# Nanobody variants against a Methanohalobium acetyltransferase

The target is a GCN5-related N-acetyltransferase from Methanohalobium, possibly a single domain of it.

Target sequence: MDSDIRIREATNVDLLSVRLLLSTCFLEMDDVAIDDFIVAETIDRTKIIGIAAEVNQNHPEIHTVAVHPNYRAKGIGSKLVRYILNRQPEQRERIYVHTVAPEFFNKLGFLRADEVYYRGYITMYYPLI

Starting nanobody, numbered sequentially along the chain: QVQLQESGGGLVQAGGSLRLSCAASGGTSSIYIVGWFRQAPGKEREFVAASRVSGGSTYYADSVRGRFTISRDNAKNTVYLEMNSLKPEDTAVYYCAASDIEAKRVDKPILWGFWGQGTQVTVSS

All structures, and all judgments of whether binding rises, falls or holds, are computed rather than measured.

## 1. S30Y

Binder S30, in CDR1, grazes target S3. With S30Y applied, predicted binding is enhanced, and this variant becomes the running best. The tyrosine only brushes target D4, so the contacts do little to explain the gain.

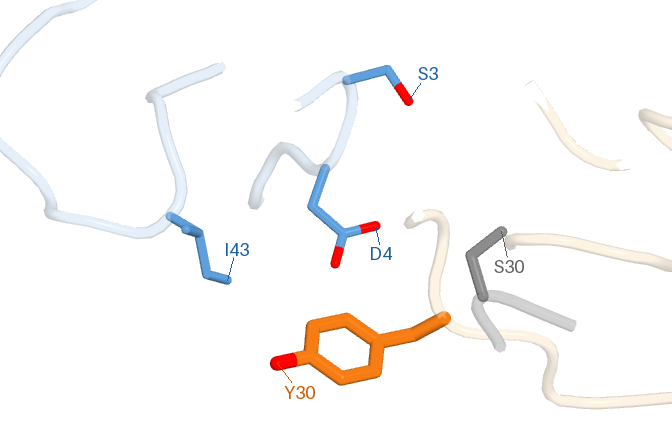
S30Y near target S3, D4 and I43, with the old side chain in gray, the new one in orange and target residues in blue. In every panel, a dashed line is a polar contact in that particular model; only those that persist from model to model count as bonds in the text.

## 2. S29M+Y30F

In CDR1, S29 lightly contacts target S3 and D4, and Y30 brushes D4. With S29M+Y30F, the binder appears to bind far less tightly in the prediction, and the pair is dropped. No reliable binding mode emerges. Both substitutions make the loop more hydrophobic beside polar target residues, but their effects cannot be separated.

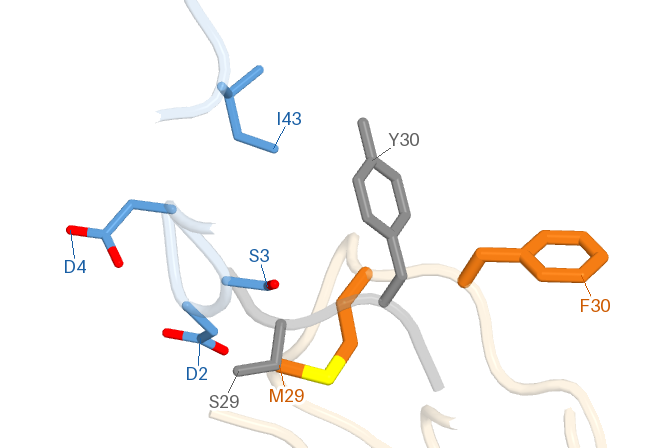
S29M+Y30F near target D2, S3, D4 and I43.

## 3. E102D

E102, in CDR3, makes a backbone hydrogen bond to target N86. In the E102D variant, the binder's modelled hold is essentially unchanged, and E102 stays. Aspartate makes the same bond, which probably depends little on side-chain length.

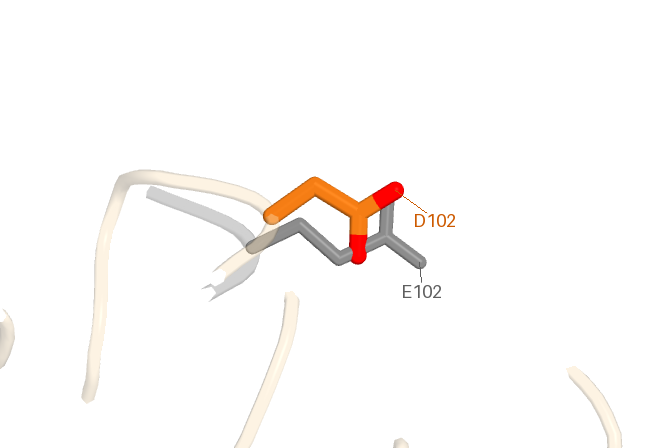
E102D, with no target residue near enough to be drawn.

## 4. I110S+W112D

In CDR3, I110 rests against target R82, L85, L108 and Y126, while W112 grazes R82. The I110S+W112D variant is expected to bind much more weakly than the running best and is discarded. Its placement on the target is uncertain. Replacing two large nonpolar side chains with small polar ones plausibly strips away hydrophobic contact, though either could be responsible.

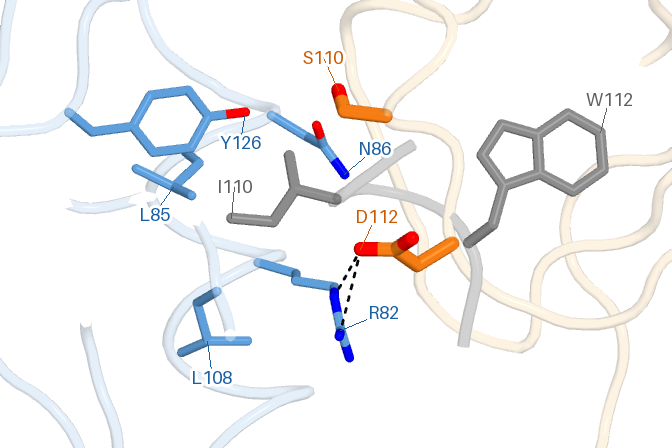
I110S+W112D near target R82, L85, N86, L108 and Y126.

## 5. G113W

G113, in CDR3, lies at the edge of contact with target R82. For G113W, computed affinity is far lower than that of the running best, so glycine remains. The model finds no dependable arrangement, perhaps because an indole ring cannot fit so close to the target helix.

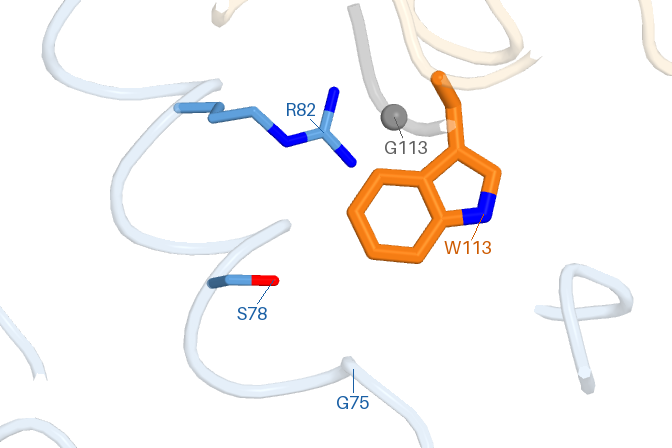
G113W near target G75, S78 and R82.

## 6. K108M+G113A

Binder K108, in CDR3, brushes target L128, and G113 brushes target R82. With K108M+G113A applied, predicted binding is enhanced, and both substitutions enter the running best. M108 lightly contacts target Y126 and L128, while A113 still grazes R82. Methionine may suit these nonpolar neighbours better than lysine, and alanine may steady the loop, but neither can be credited alone.

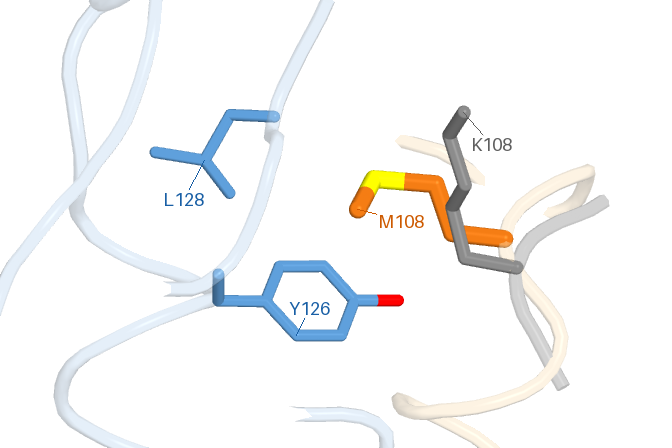
K108M near target Y126 and L128.

## 7. I110E+L111D

I110 sits against target L85, L108 and Y126, and its CDR3 neighbour L111 against target N86. With I110E+L111D, the modelled binder appears to bind far less tightly, and neither substitution is kept. The complex has no well-defined geometry. Burying carboxylates against a largely nonpolar patch is probably costly, since they must shed water to do so.

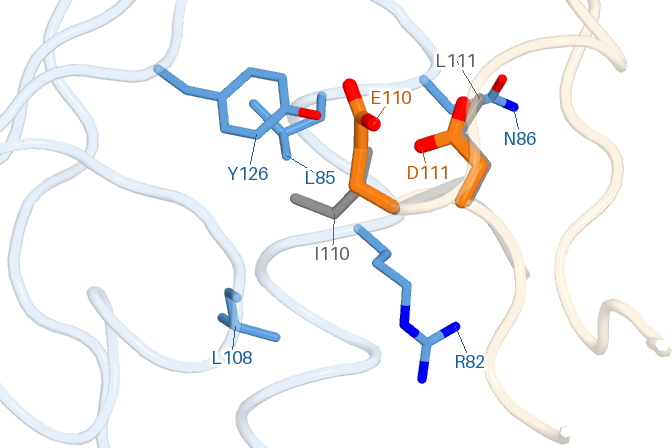
I110E+L111D overlaid on the earlier design's pose, near target R82, L85, N86, L108 and Y126.

## 8. D100H+L111V

D100, in CDR3, lies against target K79 and forms salt bridges with K79 and R82; L111 contacts target N86. In the D100H+L111V variant, the predicted hold is much weaker, and the running best stands. No trustworthy complex is obtained. Histidine removes the negative charge facing the basic pair and valine shortens the reach toward N86, so either may contribute.

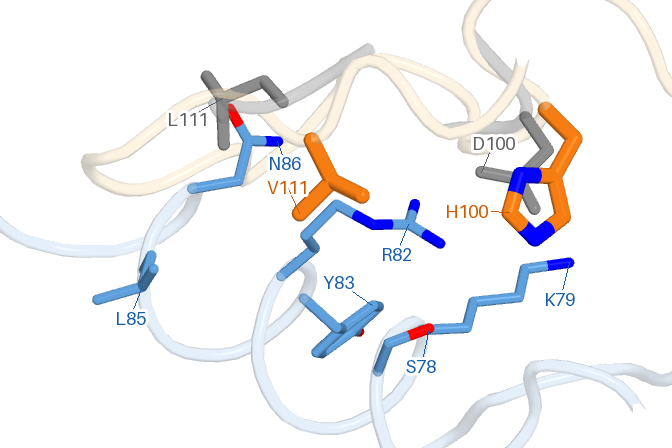
D100H+L111V overlaid on the earlier design's pose, near target K79, R82, L85 and N86.

## 9. S29E

S29 makes marginal contact with target D4. The S29E variant is expected to bind more weakly than the running best and is set aside. E29 has no consistent target contact, although binder Y30 now rests on target S3 and binder L111 on target R82. Repulsion between glutamate and the acidic N-terminal region of the target is a possible cause.

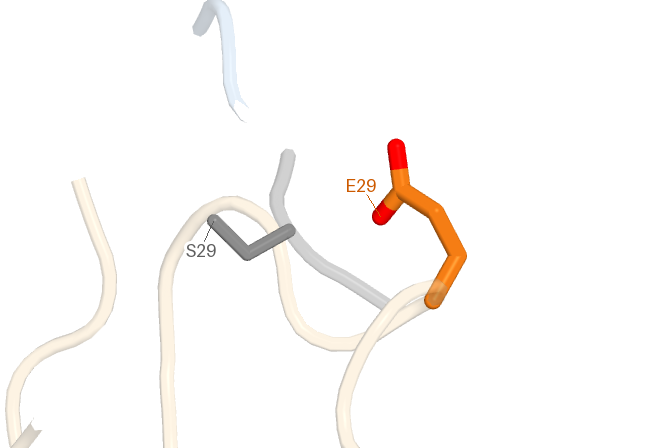
S29E with the old binder overlaid on the new pose, and no target residue near enough to be drawn.

## 10. D100E

D100 pairs its carboxylate with target K79 and R82. For D100E, computed affinity falls far below that of the running best, so aspartate is retained. E100 still lies against K79 but loses the salt bridges, and a new backbone hydrogen bond between binder I110 and target R82 does not compensate. The charge is the same, which suggests that the extra methylene misplaces the carboxylate.

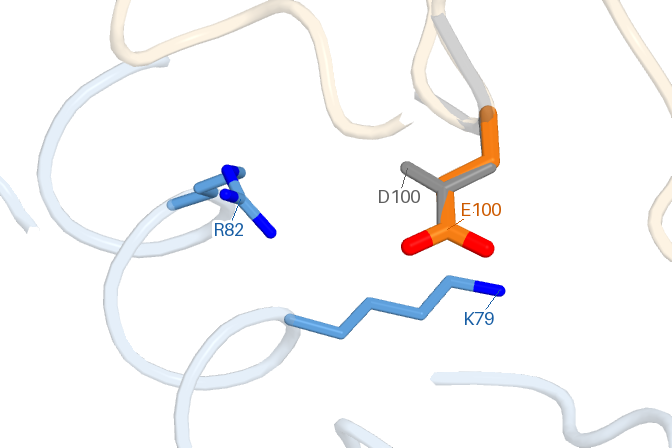
D100E near target K79 and R82.

## 11. I110K

I110 covers the patch formed by target L85, L108 and Y126. With I110K applied, predicted binding is sharply reduced, and the substitution is rejected. The model cannot place the binder with confidence. Lysine puts a positive charge against nonpolar residues and close to target R82, which probably makes it a poor replacement.

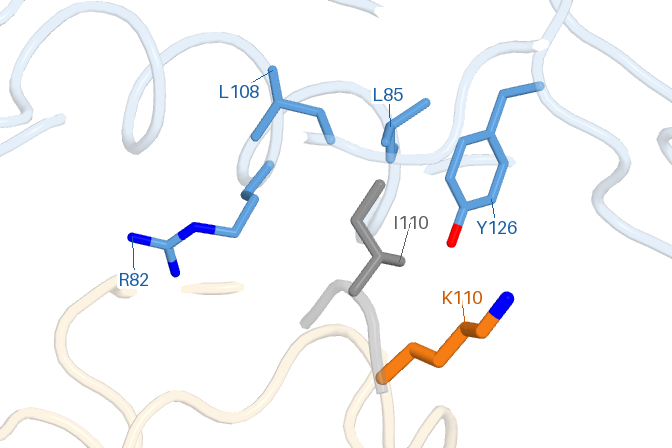
I110K near target R82, L85, L108 and Y126.

## 12. P109L+A113G

P109, in CDR3, has no persistent target contact, and A113 grazes target R82. With P109L+A113G, the binder appears to bind far less tightly in the model, and the pair is dropped. No reliable binding mode is found. Both substitutions free the backbone and may loosen the loop; since earlier designs tolerate G113, losing the proline is the more suspect change.

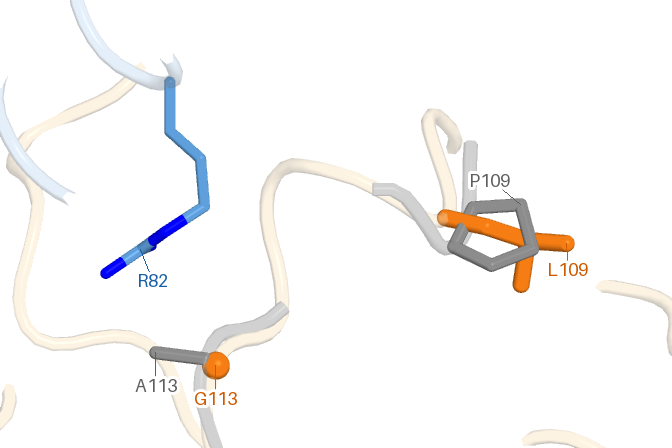
P109L+A113G near target R82.

## 13. L111N

L111 leans on target N86. In the L111N variant, the computed hold is much weaker, so leucine stays. The binder's position becomes uncertain. Asparagine is close to leucine in shape but polar, suggesting that this site needs nonpolar surface even though the residue it faces is polar.

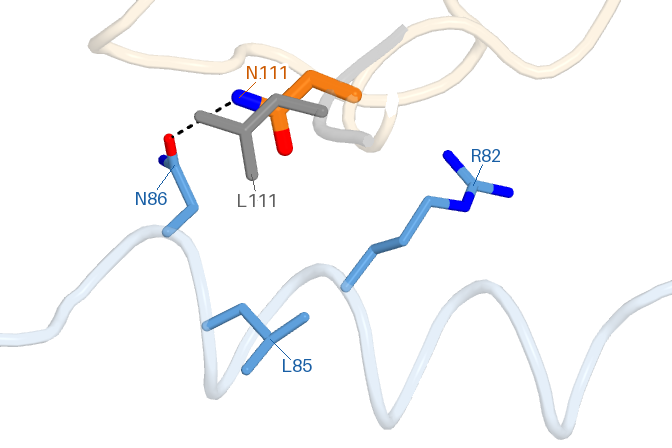
L111N near target R82, L85 and N86.

## 14. S29T+L111R

S29 brushes target D4, and L111 lies against target N86. The S29T+L111R variant is expected to bind far more weakly than the running best and is not kept. It yields no dependable complex. Arginine brings bulk and positive charge to a helix already bearing target R82 and R87, a likely problem, although S29T may also contribute.

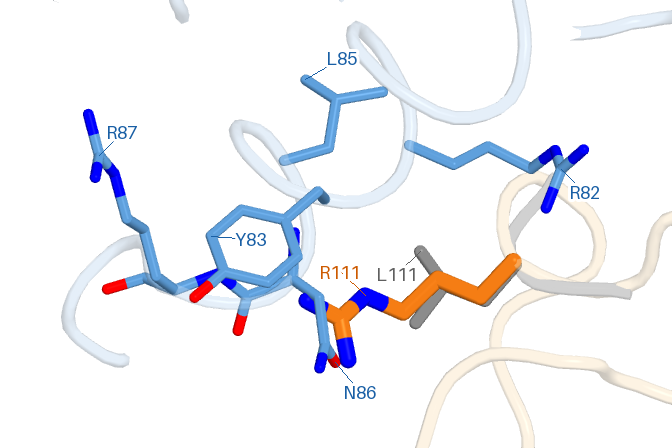
L111R overlaid on the earlier design's pose, near target R82, Y83, L85, N86 and R87.

## 15. A103P

A103, in CDR3, just reaches target N86. For A103P, predicted affinity is similar to that of the running best, which keeps alanine. Proline retains the light contact, and binder L111 gains contact with target L85. The backbone here apparently accommodates the ring without clear benefit.

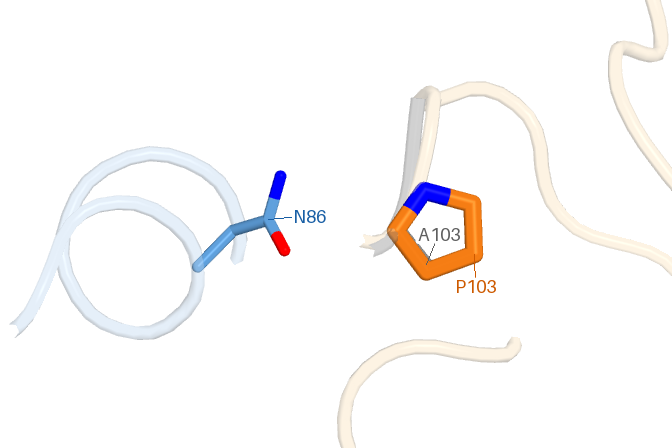
A103P near target N86.

## 16. W112D

W112 has only slight contact with target R82. With W112D applied, modelled binding is greatly reduced, and tryptophan is retained. No convincing placement emerges, even though aspartate could in principle pair with R82. So slight a contact does not explain the loss; the ring may instead support the fold of CDR3. This substitution could also account for the result of variant 4 by itself.

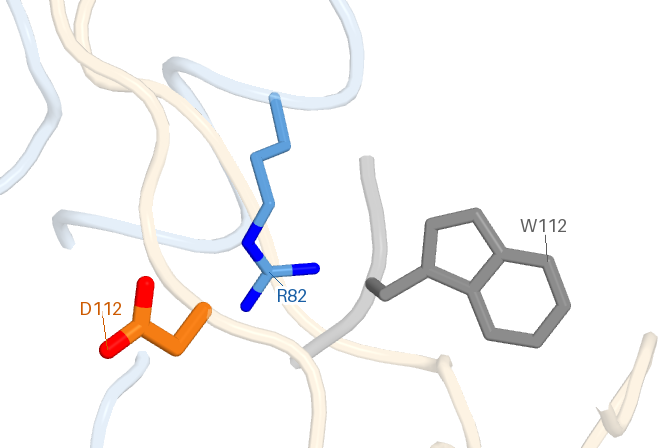
W112D overlaid on the earlier design's pose, near target R82.

## 17. Y30F+A113V

In the running best, Y30 makes a backbone hydrogen bond to target D4, and A113 grazes target R82. With Y30F+A113V, the binder appears to bind far less tightly in the prediction, and the pair is discarded.

F30 rests on D4 without the hydrogen bond. V113 presses against R82, which also gains contact with binder I110 and backbone hydrogen bonds with I110 and L111. Meanwhile, target N86 loses its contact with binder I101 and its backbone hydrogen bonds with binder E102 and K104. The larger valine may pull CDR3 away from N86, but a role for Y30F cannot be excluded.

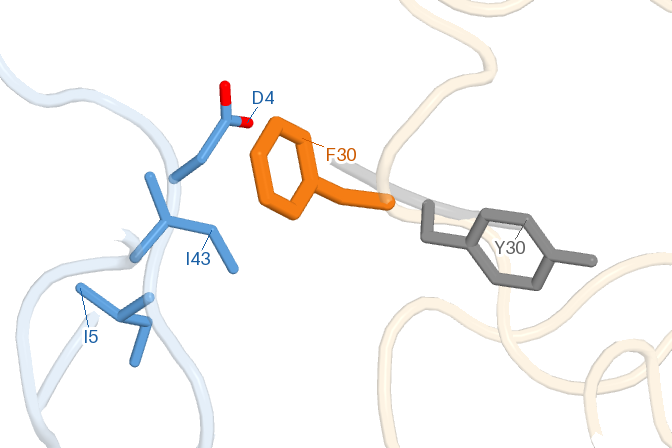
Y30F near target D4, I5 and I43.

## 18. I110V

I110 lies against target L85, L108 and Y126. In the I110V variant, the predicted hold is stronger, and it becomes the running best. V110 keeps L85 and Y126 but no longer rests on target L108. The contacts alone do not explain the gain; a smaller side chain that is still branched and nonpolar may let the loop seat more easily.

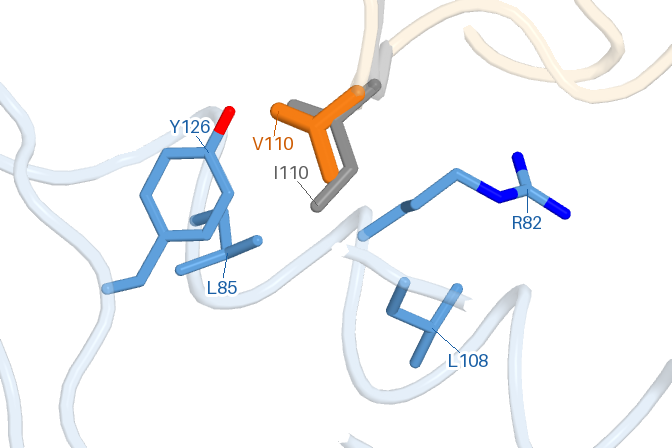
I110V near target R82, L85, L108 and Y126.

## The best design and what the target favors

The best design overall carries S30Y+K108M+I110V+G113A. It is predicted to bind far better than the starting nanobody, with moderate confidence in the modelled interface.

Final sequence: QVQLQESGGGLVQAGGSLRLSCAASGGTSYIYIVGWFRQAPGKEREFVAASRVSGGSTYYADSVRGRFTISRDNAKNTVYLEMNSLKPEDTAVYYCAASDIEAKRVDMPVLWAFWGQGTQVTVSS

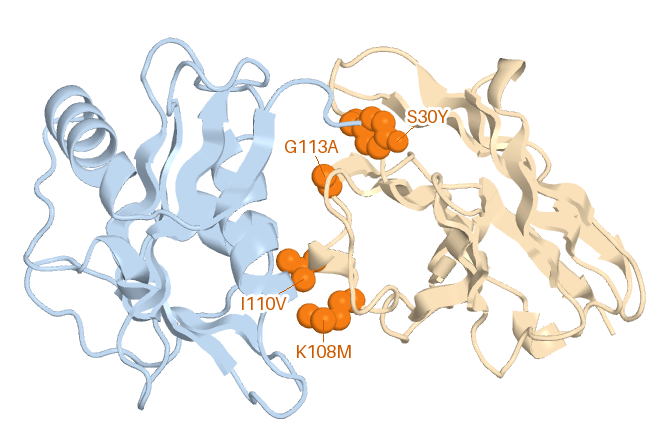
The final complex, with the target in pale blue, the binder in pale orange and side chains that differ from the start as orange spheres.

The predictions favor an interface carried by CDR3 along the target helix bearing K79, R82, L85 and N86. Binder position 100 prefers aspartate, which forms a salt bridge with R82 and is not replaceable by glutamate. Binder I101 lies along K79, R82 and N86, while binder E102 and K104 hold N86 through backbone hydrogen bonds. Binder R105 bonds to the backbone of target L128, although neither it, I101 nor K104 is varied here.

Binder positions 110 and 111 favor aliphatic side chains: valine against target L85 and Y126, and leucine against target N86. The models also favor keeping binder W112 and probably P109, with tyrosine at 30 and the pairing of methionine at 108 with alanine at 113. Aspartate at 102 and proline at 103 are tolerated without gain. The predictions argue against charged or polar side chains at 110 and 111, aspartate at 112, glutamate at 29, bulk at 113, and rearrangements that give up the bonds to target N86.